# Side-chain requirements for a minibinder against a DUF4358 protein

A tyrosine on a loop just beyond one of the target's helices marks the site studied here, alongside a loop phenylalanine and several charged residues. The target was a DUF4358 domain-containing protein from Erysipelotrichaceae, possibly represented by a single domain.

Target sequence: MKGNFTRFRNLKTGRQEKNKSRNKTKPGTILWMNGLKVGTAIFFLALWIIPWIRQPIVSSSEFSLVEQAVLAVNDPAFYPAMNDQMVRKYLNIGPQEGVQIGFYRQSDAFSAREIVIAKFDTEQQAEMITERIETRKQAQIDIYSGYAPEQQAMMENALLDVQGNYLLFYTGDAAAQSDQAFLDALRGNH

Starting 63-residue minibinder: SAELYDDYMSKGSFLDEKYEVLESMLKRTPGGKREKRAEIKRKMAEVEEKEAELDEEFLAALQ

In silico complex, binder last:
Amino acid sequence: MKGNFTRFRNLKTGRQEKNKSRNKTKPGTILWMNGLKVGTAIFFLALWIIPWIRQPIVSSSEFSLVEQAVLAVNDPAFYPAMNDQMVRKYLNIGPQEGVQIGFYRQSDAFSAREIVIAKFDTEQQAEMITERIETRKQAQIDIYSGYAPEQQAMMENALLDVQGNYLLFYTGDAAAQSDQAFLDALRGNH
Amino acid sequence: SAELYDDYMSKGSFLDEKYEVLESMLKRTPGGKREKRAEIKRKMAEVEEKEAELDEEFLAALQ
């Protein structure tokens, strides 16, 4: 090896929580901002909370029903199921509690058509799955670049939709229909 | 270590997939497009070289 693991990212994990130790406030601003701070905080909390209250997206649908709904609007010859070994190989996602993955693509490595449907329990799992999907997406784009413009464009136009505890990644010719089927299945409208 | 092995497998999987795509592109490229076929073959050879380097680096790190 080049002497070290390049995966030593503890100090560079990107989303470092920020210290707030350096806040500076002018004296006159403090007096004026006390009332503004409380009102602004309540307002932003309401903006962030209202969508969750009105339209909870967390679905109770079985994972297999979501998979079937998406596959039903697609040609099965383009999207055969890949086993868990292929999930680990191509997505770099191993088995873990609270995560279910359906991976669908042809074994023909040239095909850019693929579907990933995932269910997860935590935001950390959602972030991990999303990062692995984006890493694969970029790797595929790089491989196709200069040689396969249609496949490159298909990957570049990929759909990624995260709803509640579910995620859909889609490349192909039926993105809008697949996303609608995904959403309908999460709402129990198969 | 587990991190060393995971890094090796991830890089190996990327190179394997790149080779498979290039091989499929070669099958789809007509024989009359000699420059394009030669470029694809050159890229495939580069992947083979990188695979060998990756294997050597991993084996050396296990010592």
């Amino acid at each position: 090896m080049k002497g070290n693991f390049t995966r030593f990212r503890n100090l560079k994990t990107g989303r470092q929580e920020k210290n707030k130790s350096r806040n500076k406030t002018k004296p006159g601003t403090i007096l004026w901002m006390n009332g503004l701070k409380v009102g602004t905080a309540i307002f932003f909390l309401a903006l962030w909370i209202i969508p969750w209250i009105r339209q909870p997206i967390v679905s109770s649908s079985e994972f297999s029903l979501v998979e079937q709904a998406v596959l039903a609007v697609n040609d099965p010859a383009f999207y055969p199921a890949m086993n868990d070994q292929m999930v680990r190989k191509y997505l770099n996602i191993g088995p873990q509690e609270g995560v279910q993955i359906g991976f669908y693509r042809q074994s023909d490595a040239f095909s850019a058509r693929e579907i990933v449907i995932a269910k997860f329990d935590t935001e950390q799992q959602a972030e991990m799955i999303t990062e692995r999907i984006e890493t694969r997406k970029q790797a595929q784009i790089d491989i196709y670049s200069g040689y396969a413009p249609e496949q490159q464009a298909m990957m570049e136009n990929a759909l990624l939709d995260v709803q509640g505890n579910y995620l859909l990644f889609y490349t192909g010719d039926a993105a809008a229909q697949s996303d609608q089927a995904f959403l309908d299945a999460l709402r129990g409208n198969h | 270590s587990a991190e060393l092995y995971d890094d090796y497998m991830s890089k190996g999987s990327f190179l394997d997939e790149k080779y498979e795509v290039l091989e499929s592109m070669l099958k789809r490229t007509p024989g009359g497009k000699r420059e394009k076929r030669a470029e694809i073959k050159r890229k495939m050879a580069e992947v083979e070289e990188k695979e060998a380097e990756l294997d050597e680096e991993f084996l050396a790190a296990l010592q």

The binder's first helix supplied most of the initial contacts, while its second helix rested against target Tyr147. All structures and effects on binding described here were computed, not measured. Mutations always refer to the binder.

## 1. F14Y

Binder Phe14, in the first helix, lay against target Ala139. With F14Y, the candidate was predicted to bind more tightly and became the current lead. The tyrosine reached Ile143 as well as Ala139, and in the shifted pose binder Ser13 hydrogen-bonded to the backbone of target Lys89, while binder Val21 met Phe110. The gain may have come from this overall reseating.

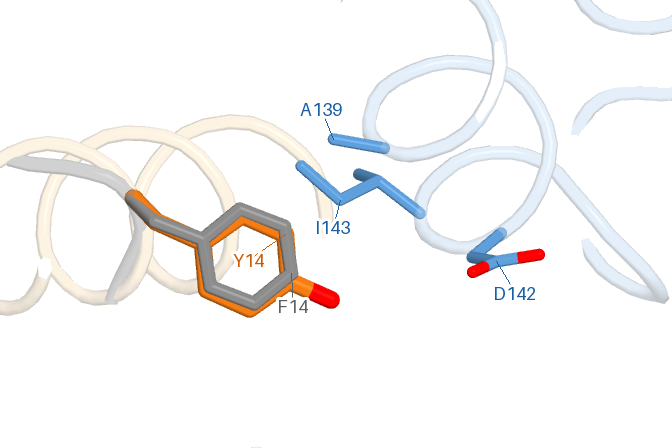
F14Y near target Ala139, Asp142 and Ile143, with the old side chain gray, the new one orange and target residues blue. These views use one predicted model apiece and draw its polar contacts as dashes; some don't hold up in repeat predictions, and the text doesn't count them.

## 2. E48F

E48F replaced a second-helix glutamate that had no stable contact with the target. The candidate performed comparably in silico and was not retained. Although binder Asp16 paired with target Lys2 in an altered pose, the phenylalanine found no lasting partner, which probably explains its indifference.

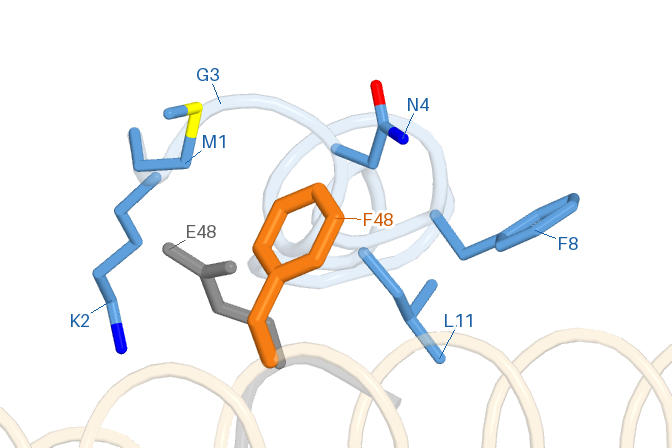
E48F with target Met1, Lys2, Phe8 and Leu11.

## 3. K18L

Binder Lys18 rested on target Ile143 before the K18L mutation. Predicted binding was essentially unchanged, so lysine stayed. Leucine made the same contact, suggesting that the hydrocarbon portion of lysine, more than its charge, served this spot.

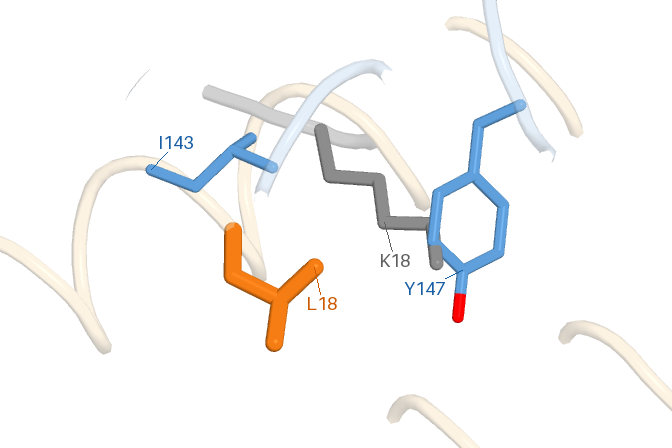
K18L beside target Ile143 and Tyr147.

## 4. Y5E+E17R+R28T

Y5E+E17R+R28T altered three first-helix residues: Tyr5 had no persistent contact, Glu17 lay on target Tyr90 and formed a salt bridge with Arg136, and Arg28 leaned on target Phe110. By the model, this candidate was far less likely to bind, and it was discarded. No reliable pose emerged. Placing arginine opposite Arg136 could have introduced repulsion, but the mutations were not tested separately.

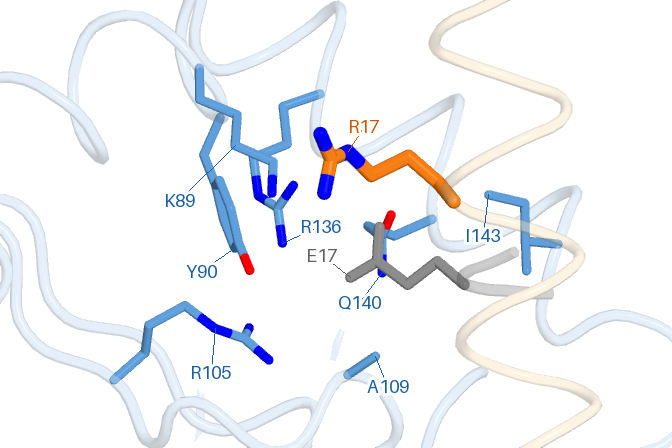
E17R among target Lys89, Tyr90, Arg136 and Ile143.

## 5. Y14R

Y14R exchanged the binder tyrosine that covered target Ala139 and Ile143. The candidate roughly matched the current lead in silico and did not replace it. Arginine held no steady contact and the Ser13 hydrogen bond disappeared, but binder Asp55 paired with target Arg9 and binder Phe58 met target Phe8. These new contacts may have compensated; either way, a ring at position 14 was dispensable.

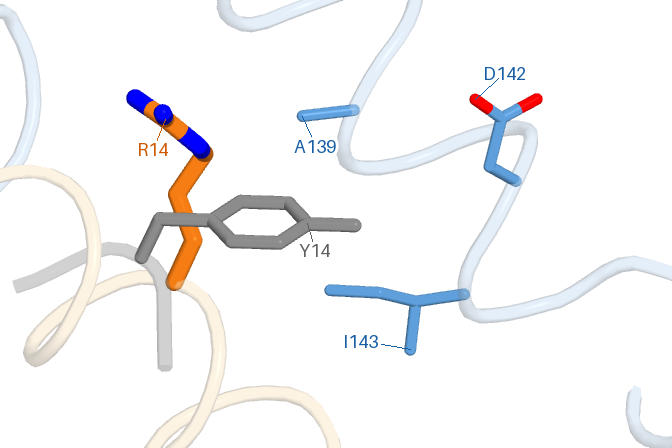
Y14R near target Ala139, Asp142 and Ile143.

## 6. E48Y

E48Y returned to the unengaged glutamate of the second helix. Again the model registered no real difference, and Glu48 was kept. Tyrosine only grazed target Lys2, consistent with this position lying outside the main interface.

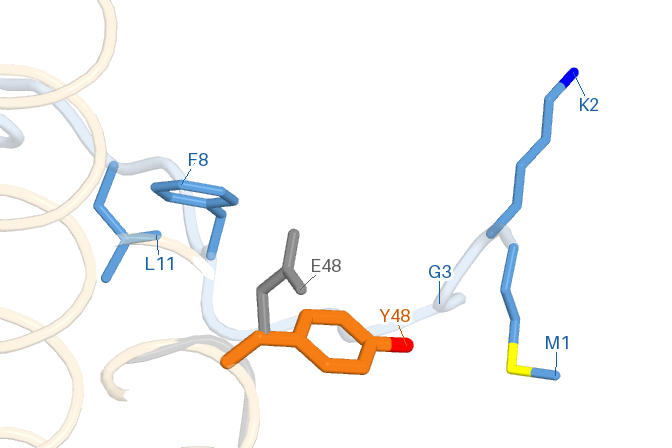
E48Y with target Met1, Lys2, Phe8 and Leu11.

## 7. V21M

Binder Val21, the site of V21M, sat among target Ala109, Phe110, Ile143 and Tyr144. This candidate outperformed the current lead in silico and took its place. Methionine preserved those contacts and extended to Tyr147, while binder Ser24 gained a hydrogen bond to target Asp108. The longer, flexible side chain probably filled this hydrophobic patch more completely.

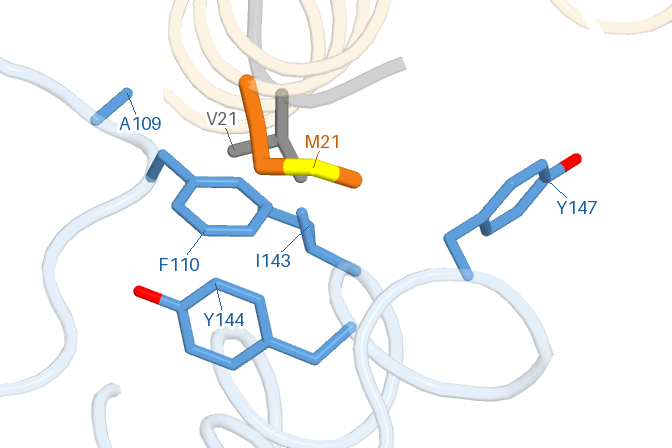
V21M among target Ala109, Phe110, Ile143, Tyr144 and Tyr147.

## 8. K18R

K18R kept the positive charge of the binder lysine lying on target Ile143. The resulting candidate was predicted to bind much more weakly and was set aside. Arginine hydrogen-bonded to target Gln140 and the Ala139 backbone, but came close to the like-charged Arg136, and the Ser24–Asp108 bond was lost. Since leucine had been tolerated in an earlier background, the likely problem was where arginine carried its charge, together with its departure from Ile143.

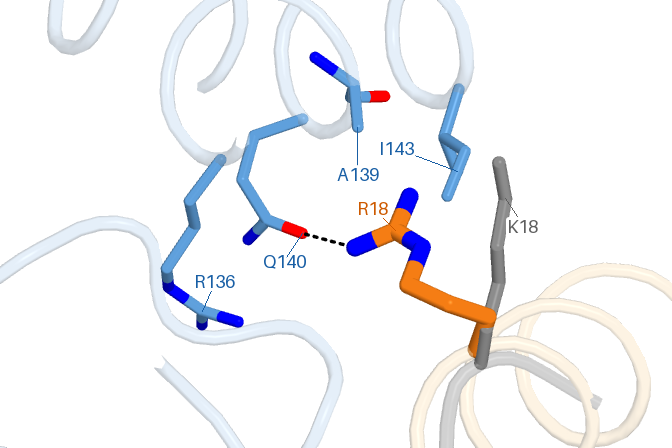
K18R near target Arg136, Ala139, Gln140 and Ile143.

## 9. Y14G

Y14G removed the binder side chain resting on target Ala139 and Ile143. The candidate underperformed severely in silico, so tyrosine remained. Glycine made no stable contact, and despite some gains elsewhere, binder Met21 lost Phe110 and Tyr147, and binder Leu22 also lost Tyr147. Arginine had been tolerated without contacts of its own, so glycine's tendency to loosen helices is a plausible explanation.

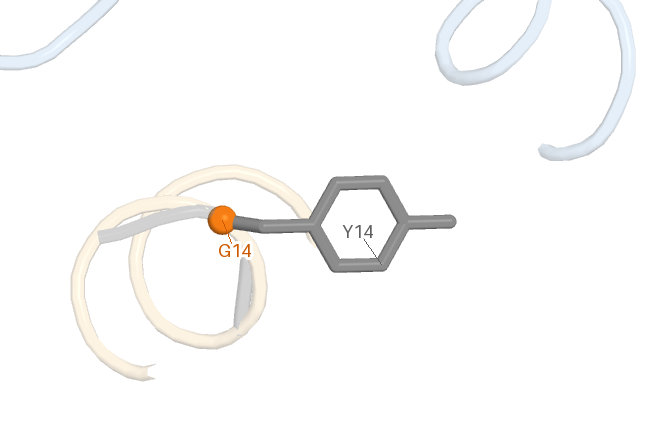
Y14G, with no target residue near enough to be drawn.

## 10. D16Q+R28M+K43E

D16Q+R28M+K43E changed three charged binder residues. Asp16 had formed a salt bridge with target Lys89, Arg28 had paired with Asp108 while lying on Phe110, and second-helix Lys43 had touched Tyr147. Weaker binding was predicted, and none of the mutations was kept. Met28 retained Phe110 and Glu43 hydrogen-bonded to Tyr147, but both salt bridges vanished, as did Met21's contact with Ala109. The lost charge pairs were a likely cost, although their shares could not be separated.

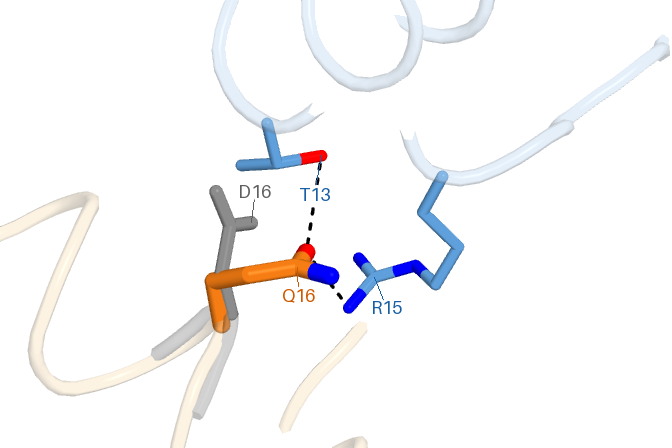
D16Q with target Thr13 and Arg15.

## 11. E20R

E20R reversed the charge of a first-helix residue that only brushed target Tyr90 and Ala109. The candidate was about as likely to bind, by the model, and the current lead stood. Arginine settled against Ala109 but approached the positive Lys89, so packing and repulsion may have cancelled.

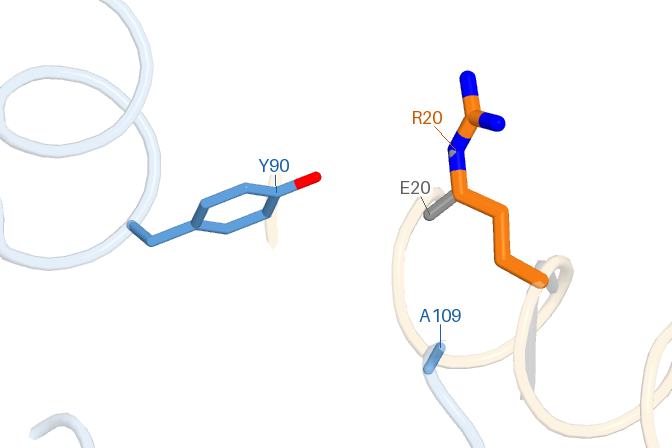
E20R beside target Tyr90 and Ala109.

## 12. E17A

E17A shortened the binder glutamate that engaged target Tyr90 and Arg136. This candidate underperformed in silico and was dropped. Alanine merely skimmed Gln140 and Ile143, and a new salt bridge between binder Glu20 and target Lys89 evidently did not make up the difference. The loss could reflect the missing charge, the missing bulk against Tyr90, or both.

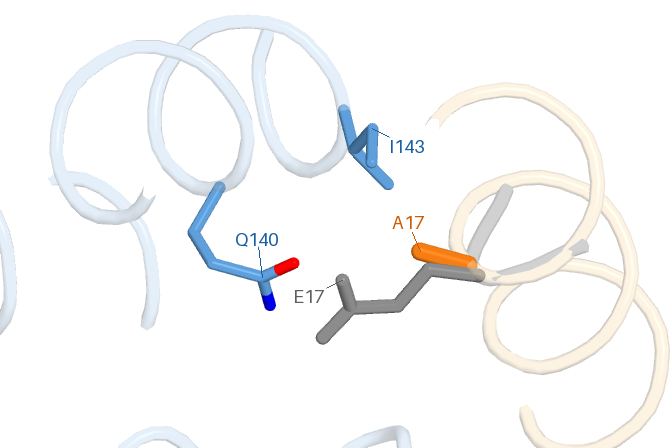
E17A near target Gln140 and Ile143.

## 13. E17M+M25Q+G31R

In E17M+M25Q+G31R, the binder gave up Glu17, the partner of target Tyr90 and Arg136; Met25, which lay on target Phe110 and Tyr147; and Gly31, a loop residue without regular contacts. The model rated binding far less likely, and the candidate was abandoned. It had no dependable pose to inspect. Polar glutamine may have suited the aromatic surface poorly, though either accompanying mutation could have contributed.

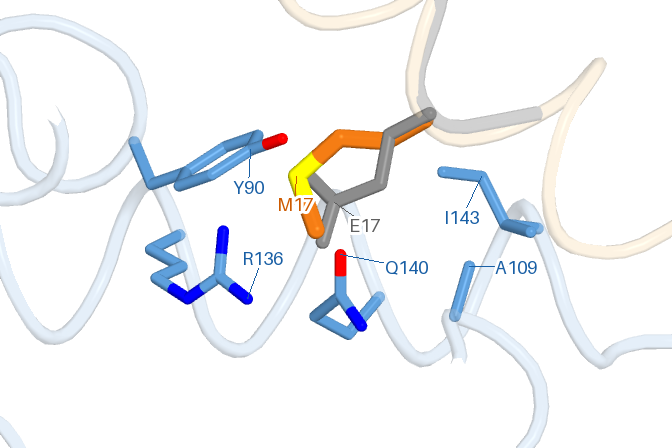
E17M among target Tyr90, Ala109, Arg136 and Ile143.

## 14. E17I+E20Y+M21F

E17I+E20Y+M21F replaced binder Glu17, which engaged target Tyr90 and Arg136; Glu20, which grazed Tyr90 and Ala109; and Met21, which occupied the hydrophobic patch. Tighter binding was predicted, making this candidate the current lead. Phe21 kept all of methionine's partners and added Ala148, Ile17 held Tyr90 without a salt bridge, and Tyr20 lightly touched Lys89 and Ala109. Binder Lys43 left Tyr147. Fuller hydrophobic packing plausibly outweighed the losses, but no single mutation could be credited.

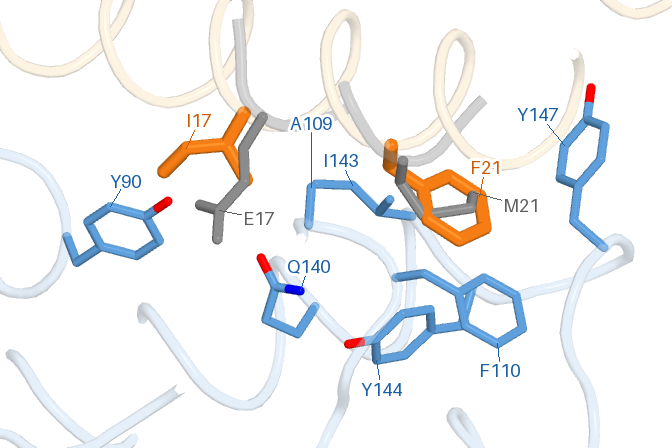
M21F and E17I among target Tyr90, Phe110, Ile143, Tyr144 and Tyr147.

## 15. S13L+I17A+F21A

S13L+I17A+F21A altered binder Ser13, which touched target Lys89; Ile17, which rested on Tyr90; and Phe21, which spanned the hydrophobic patch. This candidate fell far below the current lead in silico and was rejected. The model could not place it with confidence. The alanines probably stripped away central packing, although an effect of Leu13 could not be excluded.

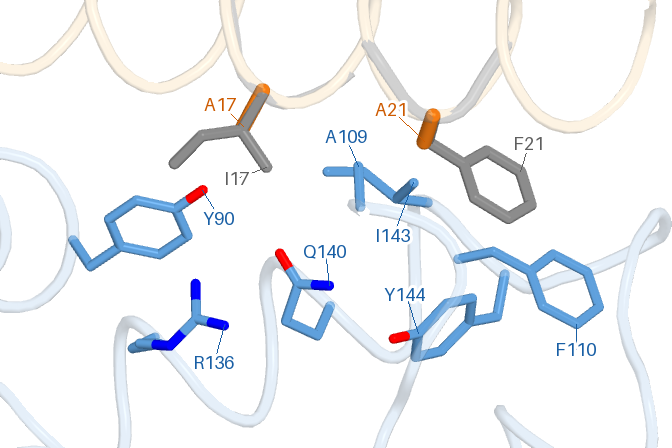
F21A and I17A among target Tyr90, Phe110, Ile143 and Tyr144.

## What the predictions favored

Candidate 14 was the best design overall, carrying F14Y+E17I+E20Y+V21F relative to the start. It was predicted to bind far more tightly than the starting binder, through a confidently modelled interface on its first helix.

Final sequence: SAELYDDYMSKGSYLDIKYYFLESMLKRTPGGKREKRAEIKRKMAEVEEKEAELDEEFLAALQ

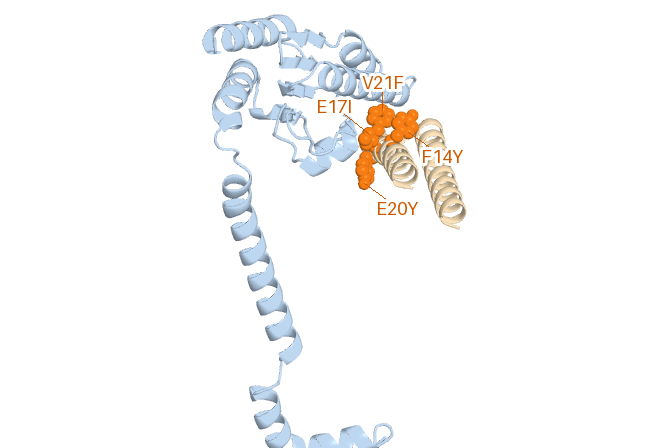
The final complex, with the target pale blue, the binder pale orange and side chains that differ from the start shown as orange spheres.

The predictions favored a large hydrophobic side chain at binder position 21, covering target Ala109, Phe110, Ile143, Tyr144 and Tyr147. Binder Leu22 and Met25 extended this cover over the aromatic residues. Position 17 appeared to need enough bulk to reach target Tyr90, with the Arg136 salt bridge optional in the final combination. Lysine or leucine served at position 18 against Ile143, and tyrosine was preferred to phenylalanine at position 14, where arginine was also tolerated. On the flanks, the favored design paired binder Asp16 with target Lys89, and binder Ser24 and Arg28 with target Asp108.

The predictions argued against glycine at position 14, alanine at position 17 and arginine at position 18, near target Arg136. Less certainly, because the mutations came in groups, they discouraged shrinking position 21, making position 25 polar, or removing both flanking salt bridges.